# A nanobody against the ribonuclease VapC

The target is ribonuclease VapC from Azospirillaceae: MRVVLDASVAIKLATTEPDSYRAQPLVYCGLHAPDLMFAEITNIIWKKQARGDLTAELGQQALDALSSLRLTVTPSRDLMGMALELASARSHPAYDMFYVALAVRSGIPLITADTRLVGRIRALSPTPSWAYLITPLAEFQPG

The starting binder is a nanobody of 113 residues: QVQLQESGGGLVQAGGSLRLSCAASGNTYELYRMGWYRQAPGKEREFVAAILHGVITVYADSVKGRFTISRDNAKNTVYLQMNSLKPEDTAVYYCASGDGKYWGQGTQVTVSS

Backbone model:
Amino acid sequence: MRVVLDASVAIKLATTEPDSYRAQPLVYCGLHAPDLMFAEITNIIWKKQARGDLTAELGQQALDALSSLRLTVTPSRDLMGMALELASARSHPAYDMFYVALAVRSGIPLITADTRLVGRIRALSPTPSWAYLITPLAEFQPG
Amino acid sequence: QVQLQESGGGLVQAGGSLRLSCAASGNTYELYRMGWYRQAPGKEREFVAAILHGVITVYADSVKGRFTISRDNAKNTVYLQMNSLKPEDTAVYYCASGDGKYWGQGTQVTVSS
Repeated sequence: MRVVLDASVAIKLATTEPDSYRAQPLVYCGLHAPDLMFAEITNIIWKKQARGDLTAELGQQALDALSSLRLTVTPSRDLMGMALELASARSHPAYDMFYVALAVRSGIPLITADTRLVGRIRALSPTPSWAYLITPLAEFQPG
Repeated sequence: QVQLQESGGGLVQAGGSLRLSCAASGNTYELYRMGWYRQAPGKEREFVAAILHGVITVYADSVKGRFTISRDNAKNTVYLQMNSLKPEDTAVYYCASGDGKYWGQGTQVTVSS
């Protein structure tokens, strides 16, 4: 099974969060991401360290863990057009739309822990034909 | 609650090998990250290796290429294969689960010249 990861899920593969166990089945999937995911997850690690939720040592271990993942990485420049089109339709920041664009272009589910993103997509009227690709981590079943 | 039990420590000559084991029991949520730390006399405890989700491995620079961490999910047991051992590897080795939340009692590894 192939999946697109965003930073909200990738962090659960690389660090300890209360629901990290939900991400465990993803290690057996073919993993895809836009390259901007690395910038976003680095910011998440920095924020965890800044608020005392992650030591410097555990932050480095998280970066090493992410570097060991076998990811198929898509250049974000290849997604810019679709991401902008999706963001403009919603007057929404484009960052989330790079992940959606990769999922839609590839026909691969996006697995996300961002419940706001999922909720916004499910509330669209009419429902986009691709909405079924946007899967919350809590609903992910690998088999 | 998680309980960790280490085994496999001992005395070995430089250049030799040992395999440490850590048998784990308890809540499976808390077993998704398991790792090894070590403490030499007069030094602070230092990170050696970790395995996340049974497959994602991380190593300290001092052991990379010589040590291999692995996990048998069916047995909830984590292994540390230690090759090309050096006297500097002499320490008490501790198994840990969750980012240092649970610790074993430790097992002594002594590498002689």

The site is mostly helical. On the target, L13, A14, V27, A65 and L69 offer a nonpolar surface, while T15, T16, S20, Y21, Q24 and Q61 offer hydrogen-bonding groups. Residues are numbered sequentially along each chain, without an antibody numbering scheme. All structures and binding effects here are computed predictions, and none should be taken as an experimental result.

At the start, the binder's CDR1 sets Y29 against target Y21 and Y32 against T16 and S20, with R33 hydrogen bonded to Q61. CDR2 covers the nonpolar surface with L52, H53, V55, I56 and V58. Framework F47 also meets target Q61, and D99 in CDR3 hydrogen bonds to target T16. Each design is built on the current lead and compared with it.

## The T16 loop and the nonpolar patch

The first design, Y32H+D99N, comes out ahead in the prediction. Binder H32 keeps the tyrosine's contacts with target T16 and S20 and adds a hydrogen bond to T16. N99 retains the aspartate's bond to T16 and its contact with target L58, and now also rests against T16. A smaller ring and a neutral amide may suit this uncharged polar spot, although the pair cannot tell us which matters. Both mutations are carried forward.

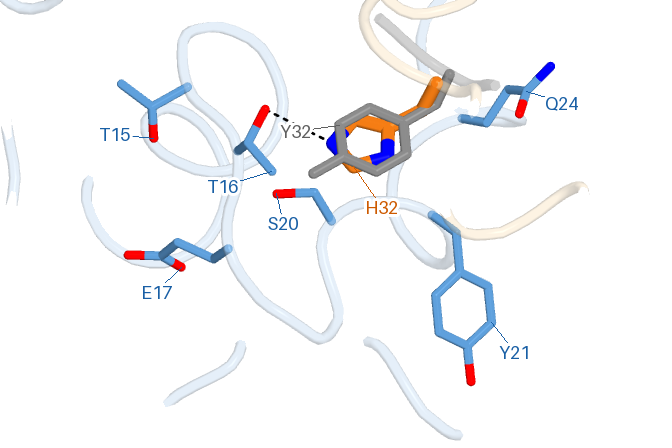
Y32H beside target T16, S20 and Y21, with the old side chain in gray, the new one in orange and target residues in blue. In every panel, a dashed line is a polar contact in that particular model; the description keeps to bonds found in a majority of the models.

With I56P+N99W, predicted affinity is far lower, and the complex can no longer be modelled with confidence. In the current lead, binder I56 lies against target L13, A65 and L69, and N99 bonds to T16. Proline would shorten that nonpolar reach and constrain CDR2, while tryptophan would put a bulky ring in place of a small amide. Either could be responsible.

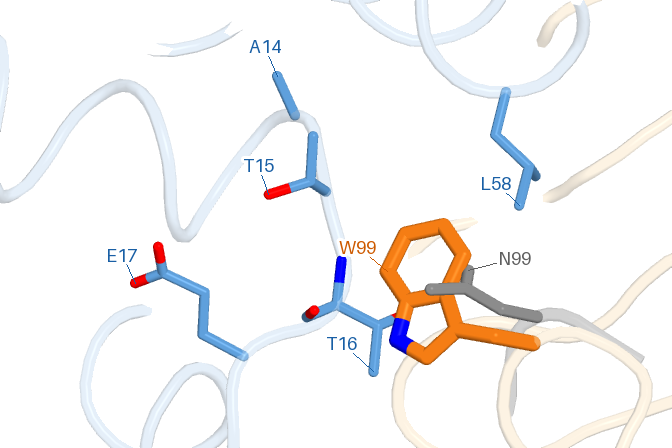
N99W laid onto the earlier design's pose, near target T15, T16 and L58.

H53F+T57Q is expected to be a weaker binder. Phenylalanine keeps the histidine's contacts with target L13, S20, Q24 and V27, but its ring cannot hydrogen bond to the backbone of K12. A bond from its own backbone to Q24 appears instead. Binder position 57 only grazes target S68 with either side chain. Elsewhere, binder I56 loses target L13, and N99 no longer rests against T16. The missing K12 bond is a plausible cause, though T57Q may contribute.

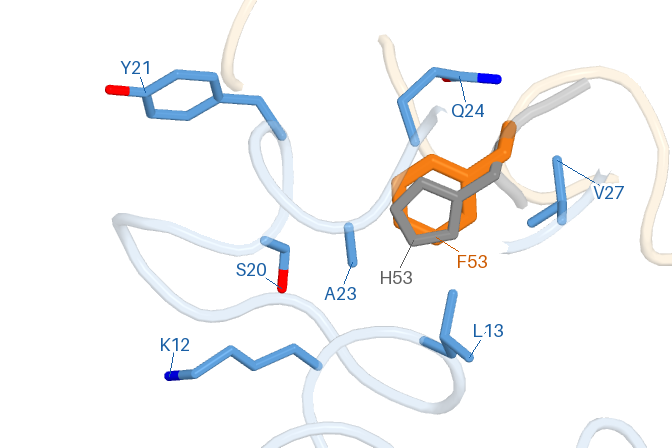
H53F among target K12, L13, S20, Q24 and V27.

## CDR1 and its CDR2 neighbors

Y29R is predicted to stabilize the complex. The binder's tyrosine simply leans on target Y21, whereas arginine keeps that contact and adds a hydrogen bond. Its long aliphatic stem and polar tip seem well matched to a partner with both a ring and a hydroxyl. Binder H53 also picks up target A23. This design becomes the current lead.

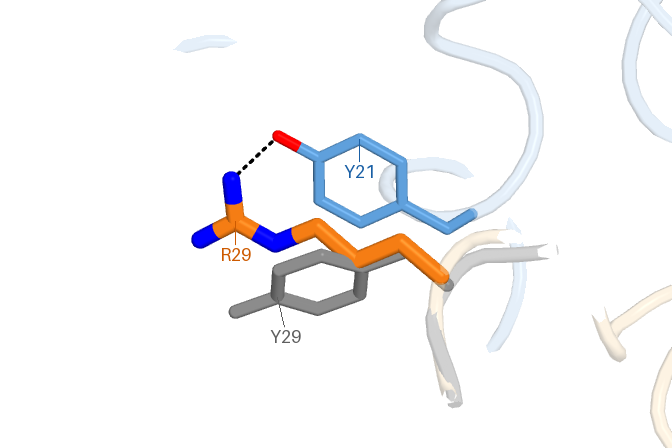
Y29R next to target Y21.

H32F+H53F falls far behind in the prediction. Binder F32 touches target T16 and S20, just as H32 does in the current lead, where the earlier bond to T16 is no longer seen. F53 adds contact with S20 but again gives up the K12 backbone bond, and binder I56 again loses target L13. The larger setback than with H53F+T57Q suggests a cost at position 32 too, but the backgrounds differ.

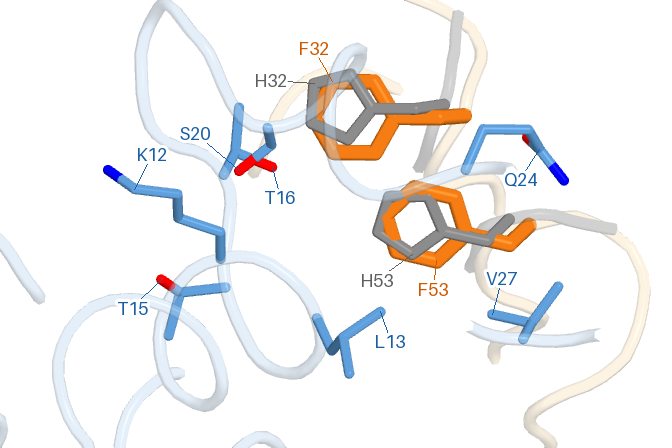
H53F and H32F with target K12, L13, T16, S20, Q24 and V27.

For H32Y, predicted affinity is lower. The restored tyrosine keeps target T16 and S20, forms a hydrogen bond to T16 and reaches Y21, so the local contacts do not explain the result. Binder I56 does lose target L13, perhaps because the larger ring shifts how the nanobody sits. This single mutation supports histidine as a contributor to the first design's gain.

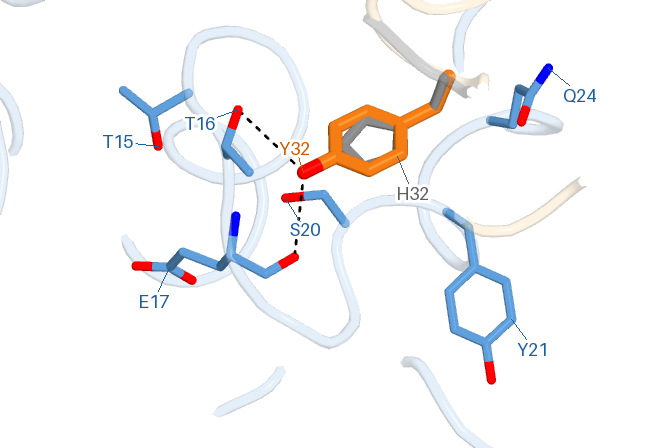
H32Y beside target T16, S20 and Y21.

R29L+R33A is predicted to destabilize the complex severely, and no reliable binding mode emerges. The two binder arginines hydrogen bond to target Y21 and Q61 in the current lead, and neither replacement side chain can do so. Removing polar links to both parts of the site probably costs too much, but their shares cannot be separated.

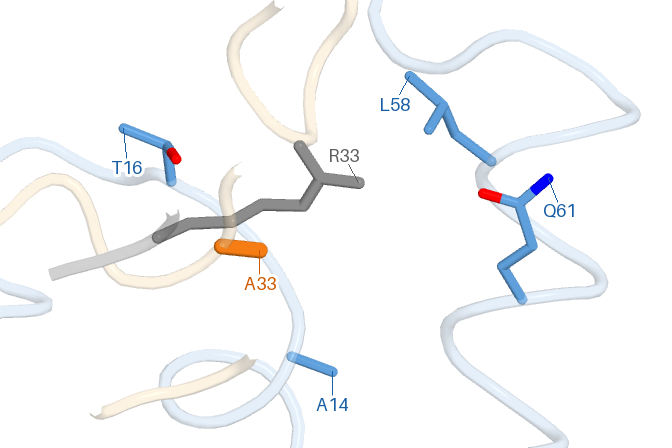
R33A near target T16, L58 and Q61.

R29L+V55Y is expected to be a much weaker binder, also without a trustworthy modelled arrangement. Leucine again cannot supply the bond to target Y21, and tyrosine replaces a compact valine lying against target V27. R29L is common to this design and the previous one, which makes it a suspect, yet crowding by binder Y55 is also possible.

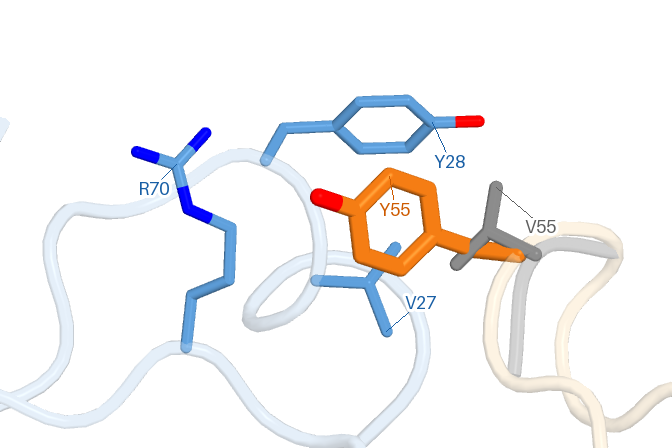
V55Y near target V27, Y28 and R70.

## Around Q61 and the CDR2 loop

R33K comes out far ahead in the prediction. Lysine hydrogen bonds to target Q61 as arginine does, so the visible changes lie around it. In the binder's framework, Y37 gains a hydrogen bond to Q61 and F47 gains contact with target E57, while binder N99 switches its bond from target T16 to T15. The slimmer lysine tip may let the framework settle closer to the helix carrying Q61. The current lead now includes K33.

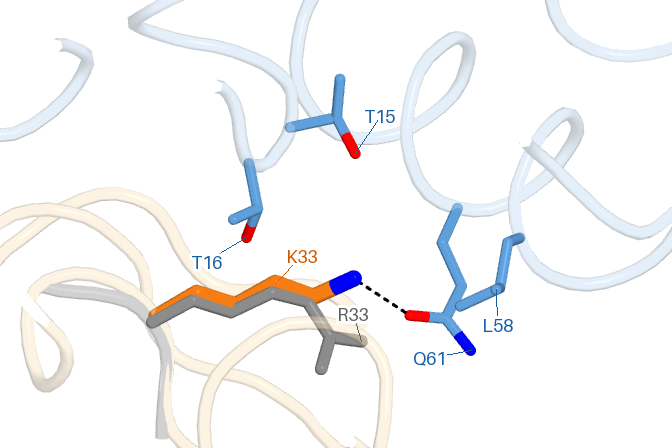
R33K among target T15, T16, L58 and Q61.

Predicted affinity drops sharply with H53T, and the binder's placement becomes uncertain. Binder H53 bonds to the target's K12 backbone while touching L13, A23, Q24 and V27. Threonine is polar but probably too short to do either job well. Alongside the phenylalanine designs, this suggests that the position needs both a ring's reach and a hydrogen-bonding group.

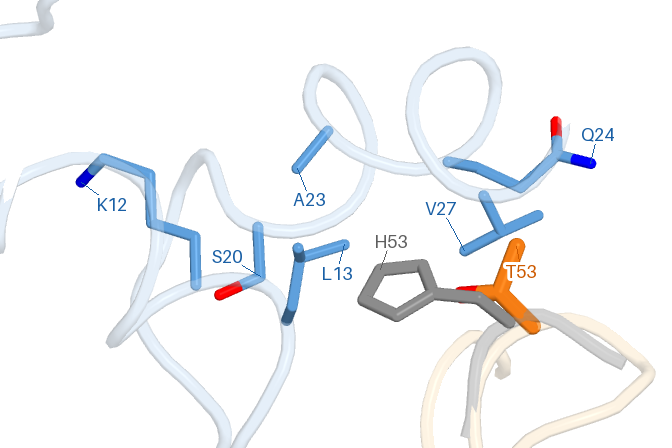
H53T laid onto the earlier design's pose, among target K12, L13, Q24 and V27.

L52Y is predicted to destabilize the complex strongly. Binder L52 fits against target A14 and T15, whereas tyrosine keeps A14 but trades T15 for A65. Binder V55 gains target Y28, yet I56 loses L13 and N99 loses its bond to T15. The ring seems too large for this spot, disturbing its neighbors as it finds room.

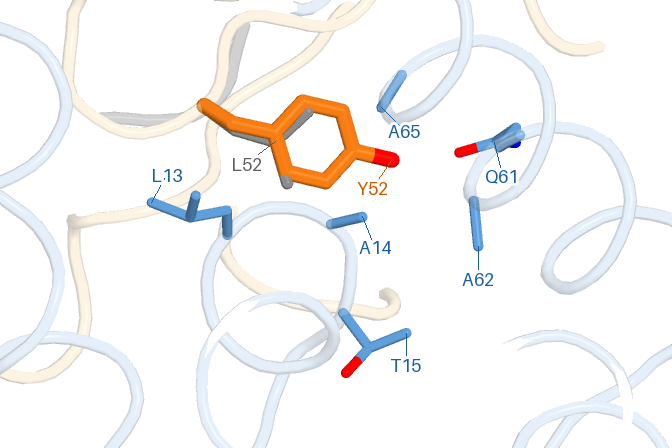
L52Y among target L13, A14, T15 and A65.

R29S+A50L ends up far behind in the prediction. Serine still touches target Y21 but makes no hydrogen bond to it. Binder L50 presses against target Q61, which alanine scarcely reaches. Meanwhile, binder K33 loses its bond to Q61, F47 loses target E57, and H32 loses the contact it has with Y21 in the current lead. Leucine may crowd the polar arrangement around Q61, though the serine could also account for much of the loss.

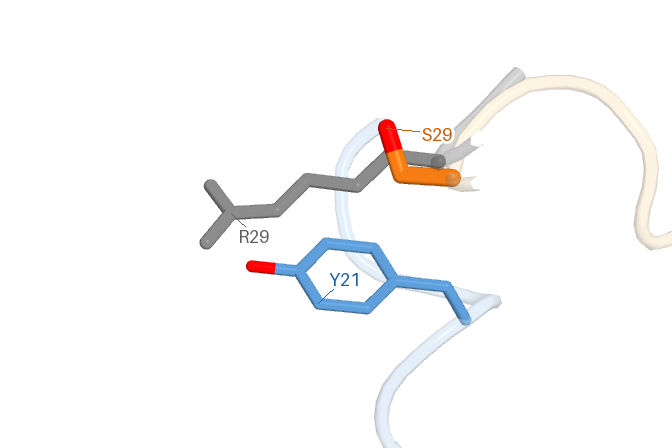
R29S next to target Y21.

## CDR1 and the Q61 helix

R29Y+V58I is expected to bind more weakly. Tyrosine keeps contact with target Y21 without the arginine's hydrogen bond, and binder I58 meets the same target residues as valine, Q61, D64 and A65. Binder H32 gains a bond to T16 but loses Y21, and F47 exchanges its packing against target E57 for a backbone hydrogen bond. Undoing Y29R is the likelier cause, given that mutation's earlier effect alone, but V58I is never tested separately.

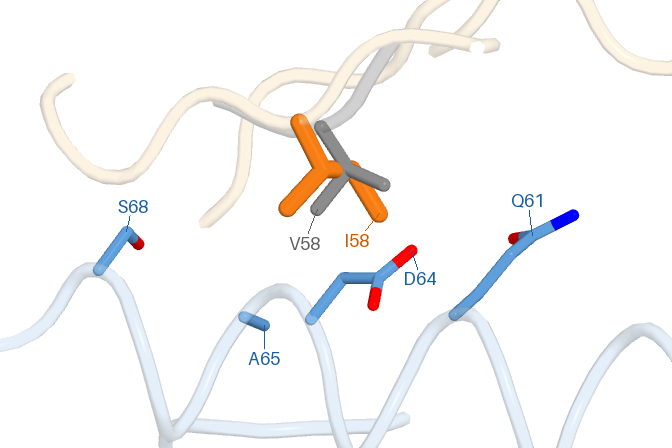
V58I against target Q61, D64, A65 and S68.

With H32K, predicted affinity is much lower. Histidine lies against target T16, S20 and Y21, while lysine keeps only Y21 of these and reaches over to hydrogen bond with Q24. Binder K33 gains contact with T16, and N99 moves its bond from T15 back to T16. Binder F47 loses target E57, and H53 loses A23. A flexible chain apparently cannot fill the place of the compact ring, even with a new bond.

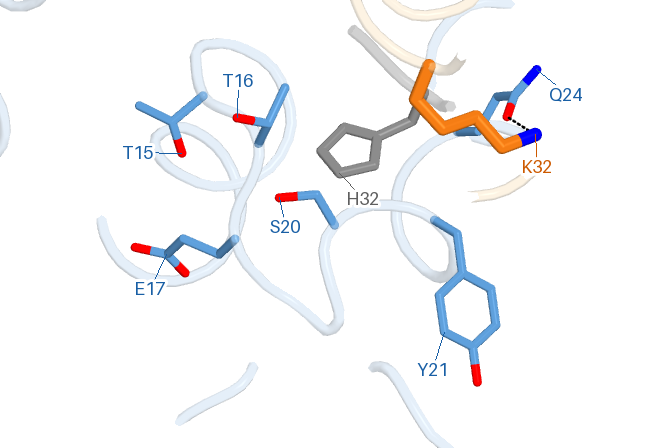
H32K among target T16, S20, Y21 and Q24.

K33S is expected to be a far weaker binder, and the prediction settles on no dependable complex. Serine is presumably too short to make the binder lysine's bond to target Q61. This agrees with the result of the design containing R33A and suggests that reach matters here.

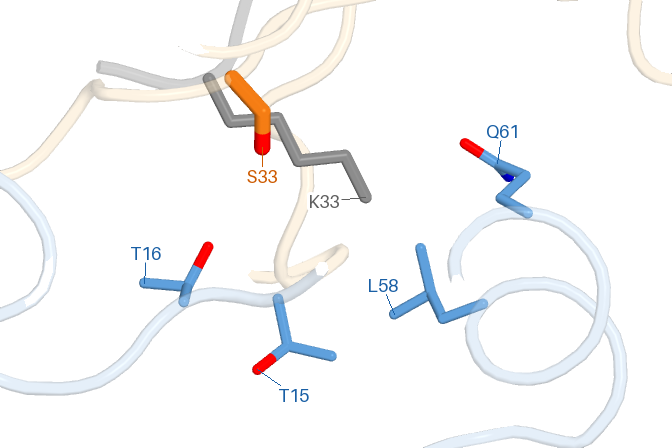
K33S near target T15, T16, L58 and Q61.

## What the target asks of a binder

The best design carries Y29R+Y32H+R33K+D99N. It comes out far ahead of the starting nanobody in the prediction, and its interface is modelled with confidence.

Its sequence is: QVQLQESGGGLVQAGGSLRLSCAASGNTRELHKMGWYRQAPGKEREFVAAILHGVITVYADSVKGRFTISRDNAKNTVYLQMNSLKPEDTAVYYCASGNGKYWGQGTQVTVSS

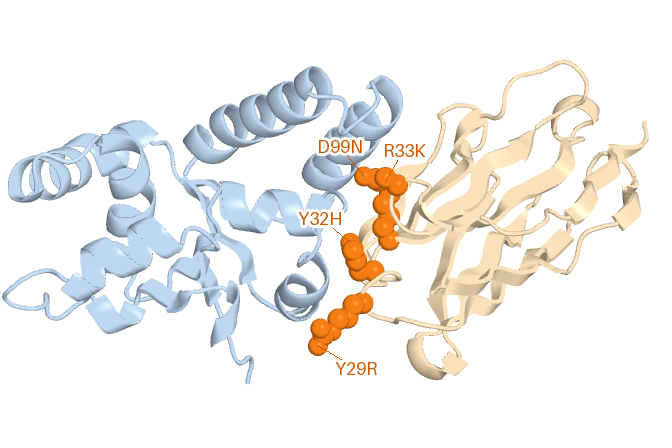
The whole final complex, with the target in pale blue, the binder in pale orange and the side chains that differ from the start as orange spheres.

The predictions favor polar side chains of the right length and shape in the binder's CDR1. Arginine at 29 both lies against and bonds to target Y21. Histidine at 32 fits T16, S20 and Y21 better than tyrosine or lysine. Lysine at 33 is much preferred to arginine or serine at target Q61, supported by framework Y37 and F47. In CDR3, N99 bonds to target T15 and touches L58, though its own benefit is never isolated.

In CDR2, the predictions favor keeping H53, which combines nonpolar contact with a bond to the target's K12 backbone. Around it, the aliphatic L52, V55, I56 and V58 cover target L13, A14, V27, A65 and L69, and every design seen to lose the contact between binder I56 and target L13 falls behind.

They disfavor shortening binder positions 33 or 53 and placing tyrosine at 52. On the less certain evidence of paired mutations, they also argue against phenylalanine at 32 or 53, leucine or serine at 29, proline at 56, and extra bulk at 50, 55 or 99. A new hydrogen bond is no guarantee of higher predicted affinity here, particularly when neighboring contacts are lost along with it.